# Antibody Fv design against a Caldisericum exile MIP18 family-like protein

The target is a MIP18 family-like domain-containing protein from Caldisericum exile, possibly a single domain of it.

Target sequence: MNELERKIIEALKKVKDPETGNDIISENLVYGFTPKEQYIKVFVSFEGSTPTCNFCKAISWTIIDKISSEIISALKEIGFETVEVVEELNPKLIYKAG

Starting Fv: VH: QVQLVQSGAEVKKPGASVKVSCKASGYTFTRYLISWVRQAPGQGLEWMGVILTPDLIMYAQKLQGRVTMTTDTSTSTAYMELRSLRSDDTAVYYCARLLIRRMDVWGQGTTVTVSS VL: DIQMTQSPSSLSASVGDRVTITCRASEDIDDAVSWYQQKPGKAPKLLIYAADRLETGVPSRFSGSGSGTDFTLTISSLQPEDFATYYCQQYYDGITFGQGTKLEIK

The site combines two loop segments, K16 to E19 and P51 to C53, with helical residues including K14 and a stretch from N54 to E70. Antibody residues are marked HC (heavy chain) or LC (light chain), and numbering is sequential along each chain. Each variant is made from and compared with the parent, the best design so far. All structures and binding changes here are computed predictions, not experimental observations.

## 1. HC L99->R and LC D30->K

This pair of substitutions is predicted to weaken binding greatly. In the parent, HC L99 in CDR-H3 lies against target E19, and LC D30 in CDR-L1 hydrogen bonds to target T52. The variant cannot be placed reliably, so it is unclear what either new positive side chain does. Both are dropped.

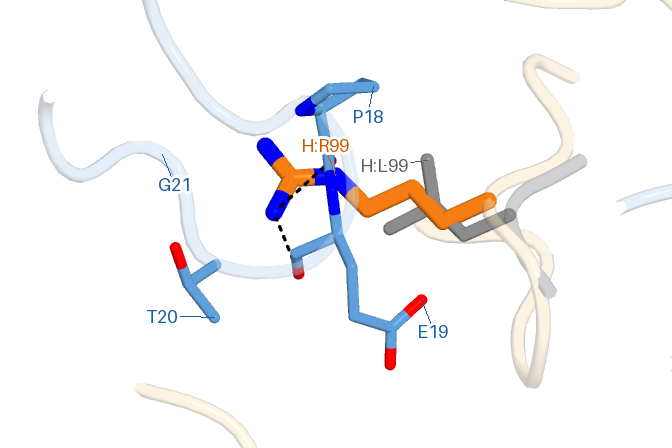
HC L99->R near target P18, E19, T20 and G21, with the old side chain gray, the new one orange and target residues blue. In every panel, a dashed line is a polar contact in that particular model; the text counts only contacts that most of the models share.

## 2. HC R31->D and HC L98->W

Predicted affinity decreases sharply with these substitutions. HC R31 in CDR-H1 rests on target K16 and forms a salt bridge with E70, while HC L98 in CDR-H3 only grazes target I59. Aspartate could repel E70 and tryptophan could crowd the interface, but no dependable model emerges to support either explanation. The parent stays.

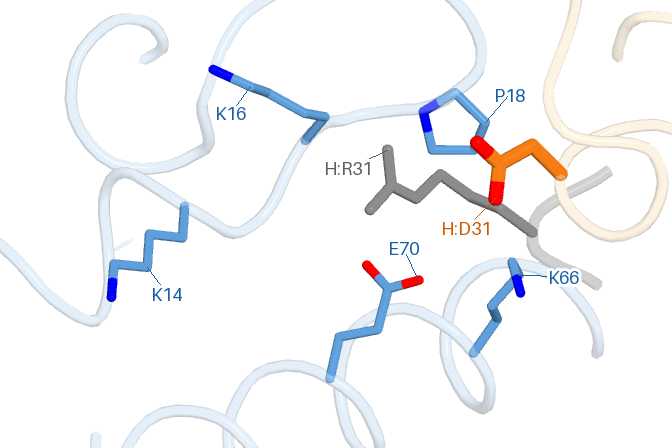
HC R31->D with target K14, K16, P18, K66 and E70.

## 3. LC Y92->W

This CDR-L3 substitution leaves predicted affinity about the same. Tryptophan keeps tyrosine's packing against target C53 and its backbone hydrogen bond with F55, and also reaches T52. The larger ring seems to be tolerated without adding much, and tyrosine is retained.

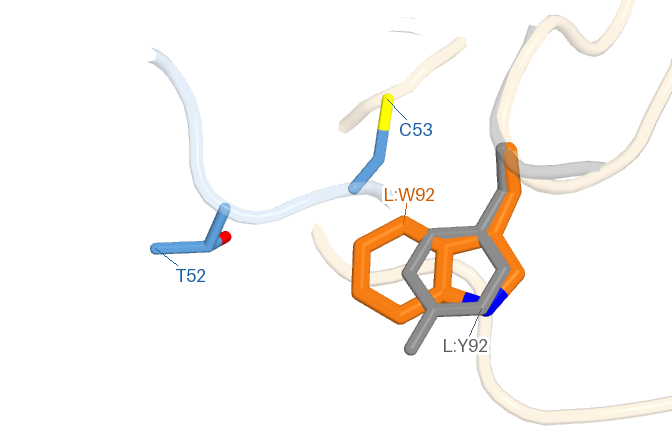
LC Y92->W beside target T52 and C53.

## 4. HC L33->V and HC I100->D

The variant is a far poorer predicted binder. HC L33 in CDR-H1 packs against target I59. HC I100 in CDR-H3 sits among target E19, P51, C56, I59, S60 and I63, with a backbone hydrogen bond to E19. Burying aspartate in this largely nonpolar pocket, beside a glutamate, is plausibly costly. However, the variant's placement is uncertain and valine may contribute. Neither is kept.

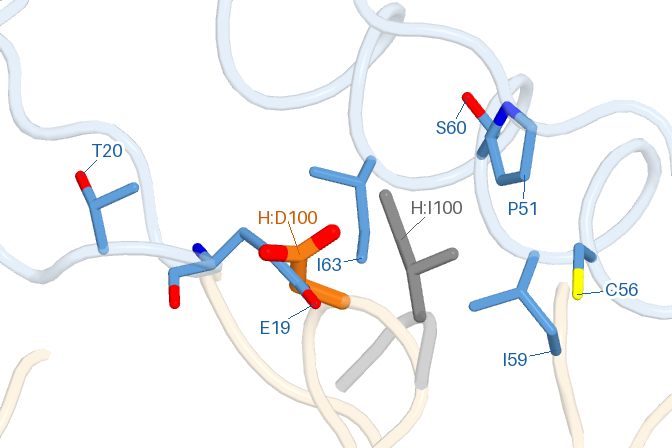
HC I100->D, laid onto the parent's pose, with target E19, T20, P51, C56, I59, S60 and I63.

## 5. LC Y91->R

This substitution is expected to enhance affinity. Tyrosine in CDR-L3 packs against target C56, whereas arginine only brushes C53, F55 and C56. Elsewhere, HC L98 settles onto target I59 and HC R101 loses its salt bridge with target E19. The contacts do not clearly explain the gain, though CDR-H3 may be seated slightly differently. The variant becomes the parent.

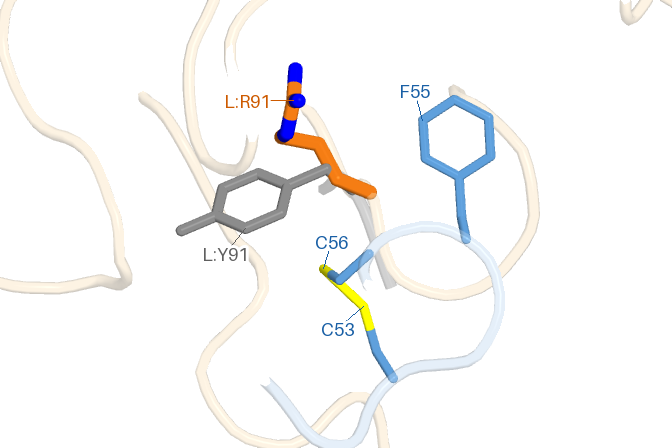
LC Y91->R with target C53, F55 and C56.

## 6. HC L98->V and HC I100->Y

Together these CDR-H3 substitutions are far inferior by the score. In the parent, HC L98 contacts target I59, and HC I100 fits against target E19, P51 and S60. Valine may be too short or tyrosine too bulky, but without a credible bound structure both ideas remain guesses. The parent is unchanged.

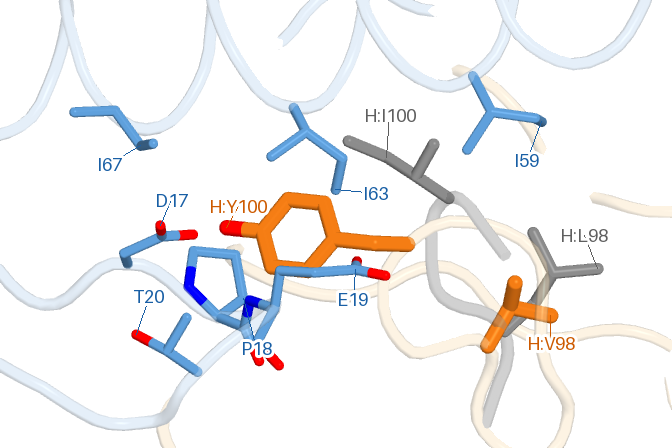
HC I100->Y and HC L98->V, laid onto the parent's pose, with target D17, P18, E19, T20, I59, I63 and I67.

## 7. HC M58->R

Predicted affinity decreases with this CDR-H2 substitution. Methionine lies against target F55, while arginine makes no consistent target contact. HC L52 gains packing on target I59, apparently too little to compensate. The aromatic ring of F55 probably prefers a nonpolar neighbour on this side, and methionine stays.

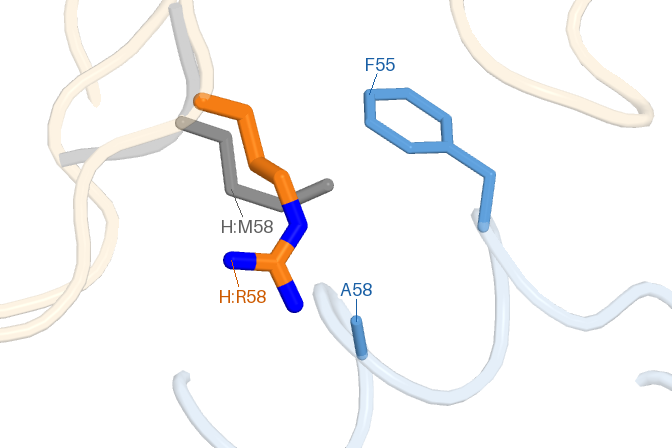
HC M58->R near target F55 and A58.

## 8. HC L33->V

On its own, this substitution is expected to reduce affinity. Leucine packs against I59 and T62 on the target helix. Valine, one carbon shorter, loses I59 and only skims T62 and K66. Both side chains are hydrophobic, so reach and shape probably make the difference. Leucine is retained.

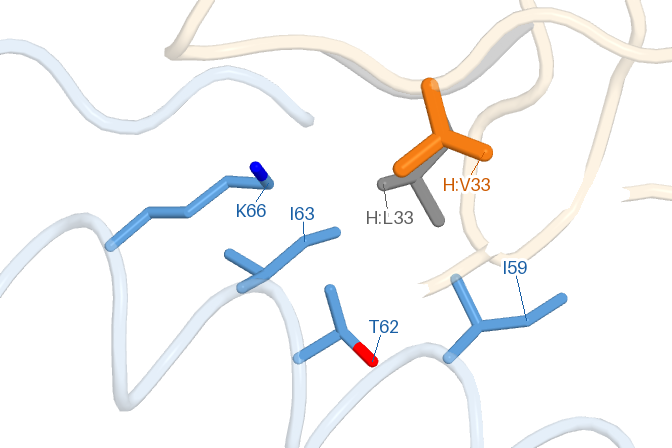
HC L33->V facing target I59, T62, I63 and K66.

## 9. HC L99->G

This variant is a much poorer predicted binder. HC L99 rests on target P18 in the parent, and with glycine no trustworthy binding arrangement is found. Removing the side chain gives up that packing and may also loosen CDR-H3 next to HC I100. The substitution is discarded.

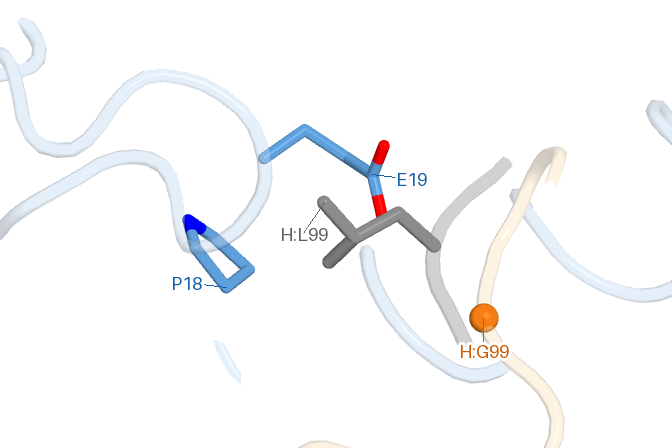
HC L99->G beside target P18 and E19.

## 10. HC Y32->S and LC R91->D

These substitutions are predicted to weaken binding. HC Y32 in CDR-H1 covers target P18, whereas serine has only glancing contact with P18, I63 and K66. LC D91 packs against target F55, which arginine merely brushed, and HC R101 loses a backbone hydrogen bond to target E19. Aromatic rings pair well with proline, so losing tyrosine may matter, but the charge reversal could too. The parent stands.

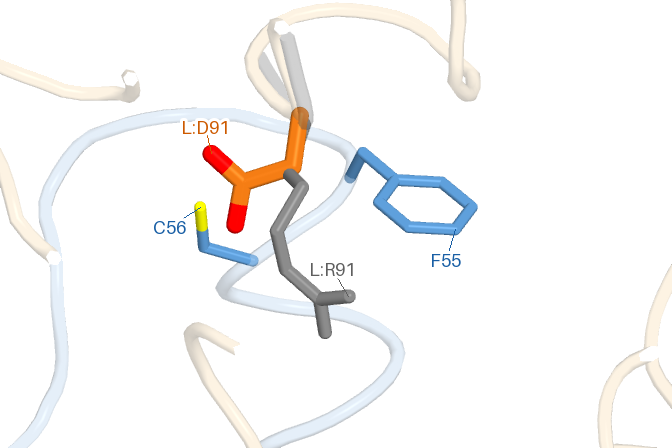
LC R91->D with target F55 and C56.

## 11. HC R101->E and LC R91->Y

The combination is inferior by the score. HC R101 in CDR-H3 makes a backbone hydrogen bond to target E19, while glutamate has no lasting target contact, perhaps because the two acids repel. LC Y91 and HC I100 both regain packing on target C56. Since tyrosine also undoes the gain of variant 5, the loss cannot be assigned to glutamate alone. Both arginines stay.

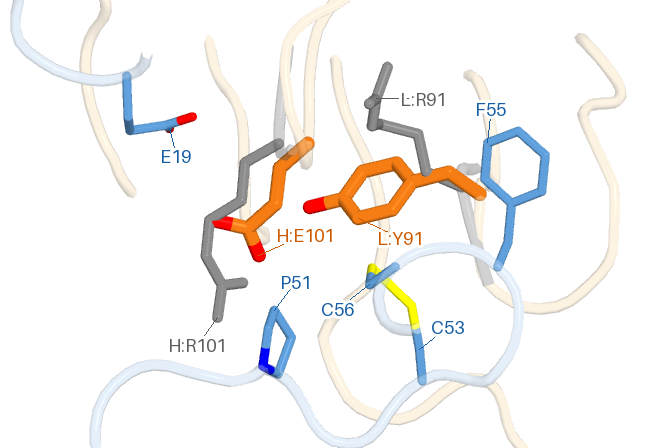
LC R91->Y and HC R101->E with target E19, P51, C53, F55 and C56.

## 12. LC Y92->Q and LC D93->E

Predicted affinity increases with these CDR-L3 substitutions. LC Q92 preserves the C53 packing and the backbone hydrogen bond with target F55, and adds another with the N54 backbone. LC D93 hardly reaches target F55, but the longer glutamate lies against N54 and hydrogen bonds to it. Packing also appears between HC L98 and target F55, HC I100 and target C56, and LC A32 and target C53. The pair seems to seat the Fv more closely at the start of the helix, and both are carried forward.

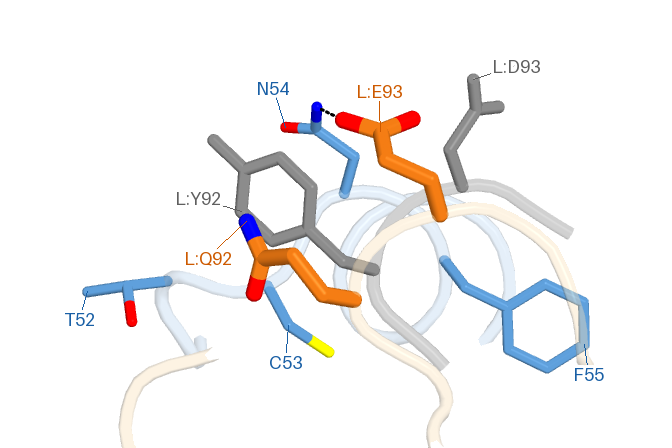
LC Y92->Q and LC D93->E with target T52, C53, N54 and F55.

## 13. HC L33->T

This substitution gives a poorer predicted binder. Threonine gives up leucine's packing on target I59 and T62 and just grazes K66. HC L52 now meets target A58 and I59, and HC T53 meets T62. However, HC L99 leaves target P18, and HC R101 loses its backbone hydrogen bond to E19. Like valine, threonine is short and branches near the backbone, which probably leaves this space underfilled. Leucine stays.

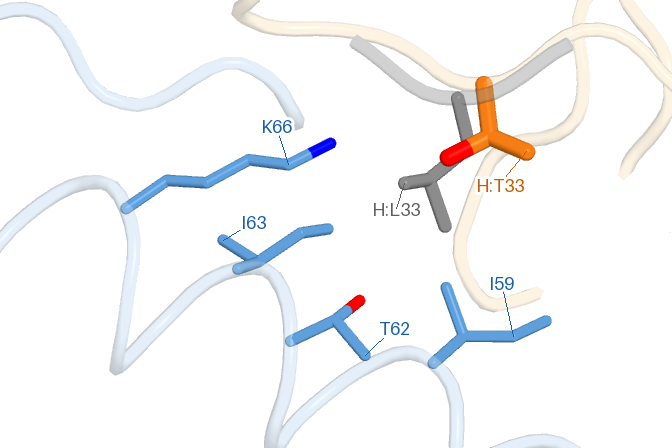
HC L33->T facing target I59, T62, I63 and K66.

## 14. HC L33->D and HC L52->I

The pair is expected to reduce affinity substantially. HC D33 trades leucine's packing on target I59 and T62 for a salt bridge with K66. HC I52 in CDR-H2 packs against I59 and T62, which HC L52 only brushed, and HC T30 loses its backbone hydrogen bond to target K66. The new charge pair apparently cannot make up for the lost contacts, although isoleucine's share is unknown. Neither is adopted.

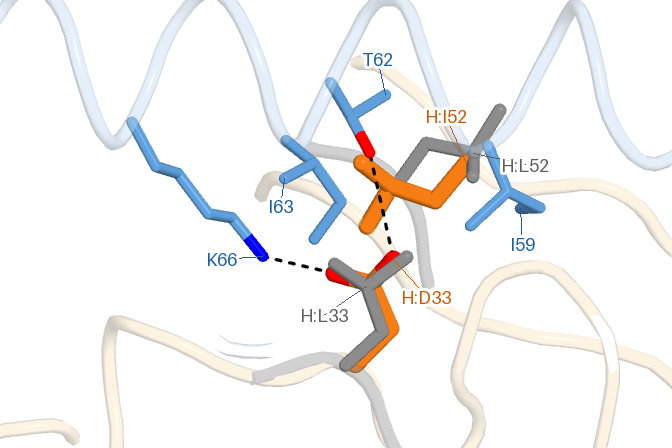
HC L33->D and HC L52->I with target I59, T62, I63 and K66.

## 15. HC T30->F and HC L56->K

These substitutions are predicted to strengthen binding. HC F30 in CDR-H1 keeps threonine's backbone hydrogen bond to target K66 and adds packing against K66 and E70, whose side chains offer nonpolar stems to a ring. HC position 56 in CDR-H2 has no stable target contact as leucine or lysine, and HC L99 loses contact with target P18. Phenylalanine is the more obvious explanation, but neither substitution is tested alone. Both are kept.

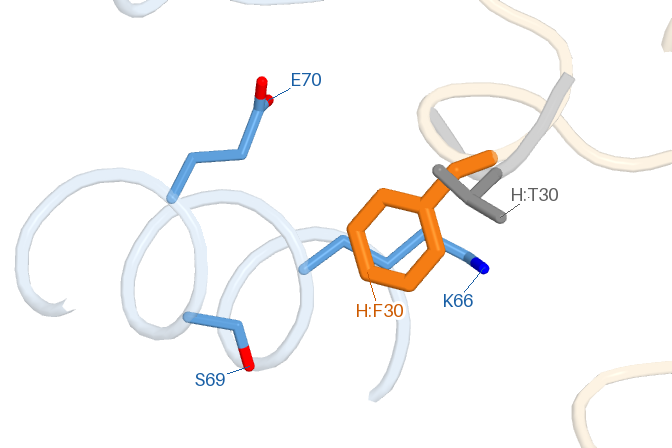
HC T30->F with target K66, S69 and E70.

## The final design

Variant 15 is the best overall and a far better predicted binder than the start, with a confidently modelled interface. It carries HC T30->F, HC L56->K, LC Y91->R, LC Y92->Q and LC D93->E.

Final Fv: VH: QVQLVQSGAEVKKPGASVKVSCKASGYTFFRYLISWVRQAPGQGLEWMGVILTPDKIMYAQKLQGRVTMTTDTSTSTAYMELRSLRSDDTAVYYCARLLIRRMDVWGQGTTVTVSS VL: DIQMTQSPSSLSASVGDRVTITCRASEDIDDAVSWYQQKPGKAPKLLIYAADRLETGVPSRFSGSGSGTDFTLTISSLQPEDFATYYCQQRQEGITFGQGTKLEIK

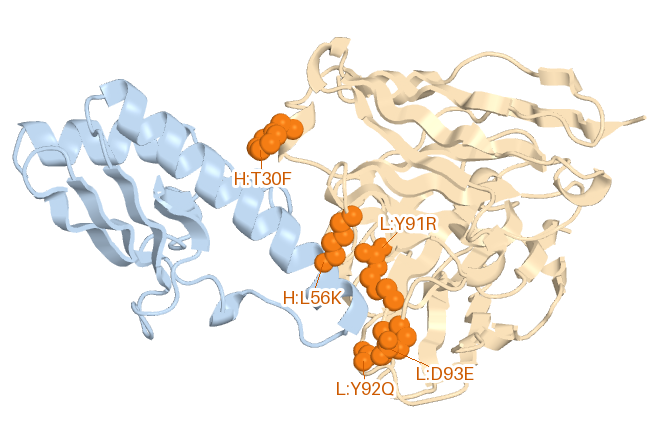
The whole final complex, with the target pale blue, the binder pale orange and side chains that differ from the start as orange spheres.

## What the target wants from a binder

The predictions favor a nonpolar centre. HC L33 and HC L98 meet target I59, HC I100 fills the space among P51, C56 and I63, and HC W47, HC M58 and LC I95 surround target F55. At the target's P18 and E19, they favor keeping HC Y32 and HC L99 for packing, and HC R101 and HC R102 for hydrogen bonds and, from R102, a salt bridge.

At one edge, the predictions favor LC R91 together with the polar pair LC Q92 and LC E93, which hydrogen bonds to target N54. At the other, they favor HC F30, tested only with HC K56, against target K66 and E70, alongside the salt bridge from HC R31 to E70.

They disfavor shortening HC L33, stripping HC L99 of its side chain and placing arginine at HC 58. Acidic residues at HC 31, 33, 100 and 101 also look best avoided, though each appears only in a paired substitution.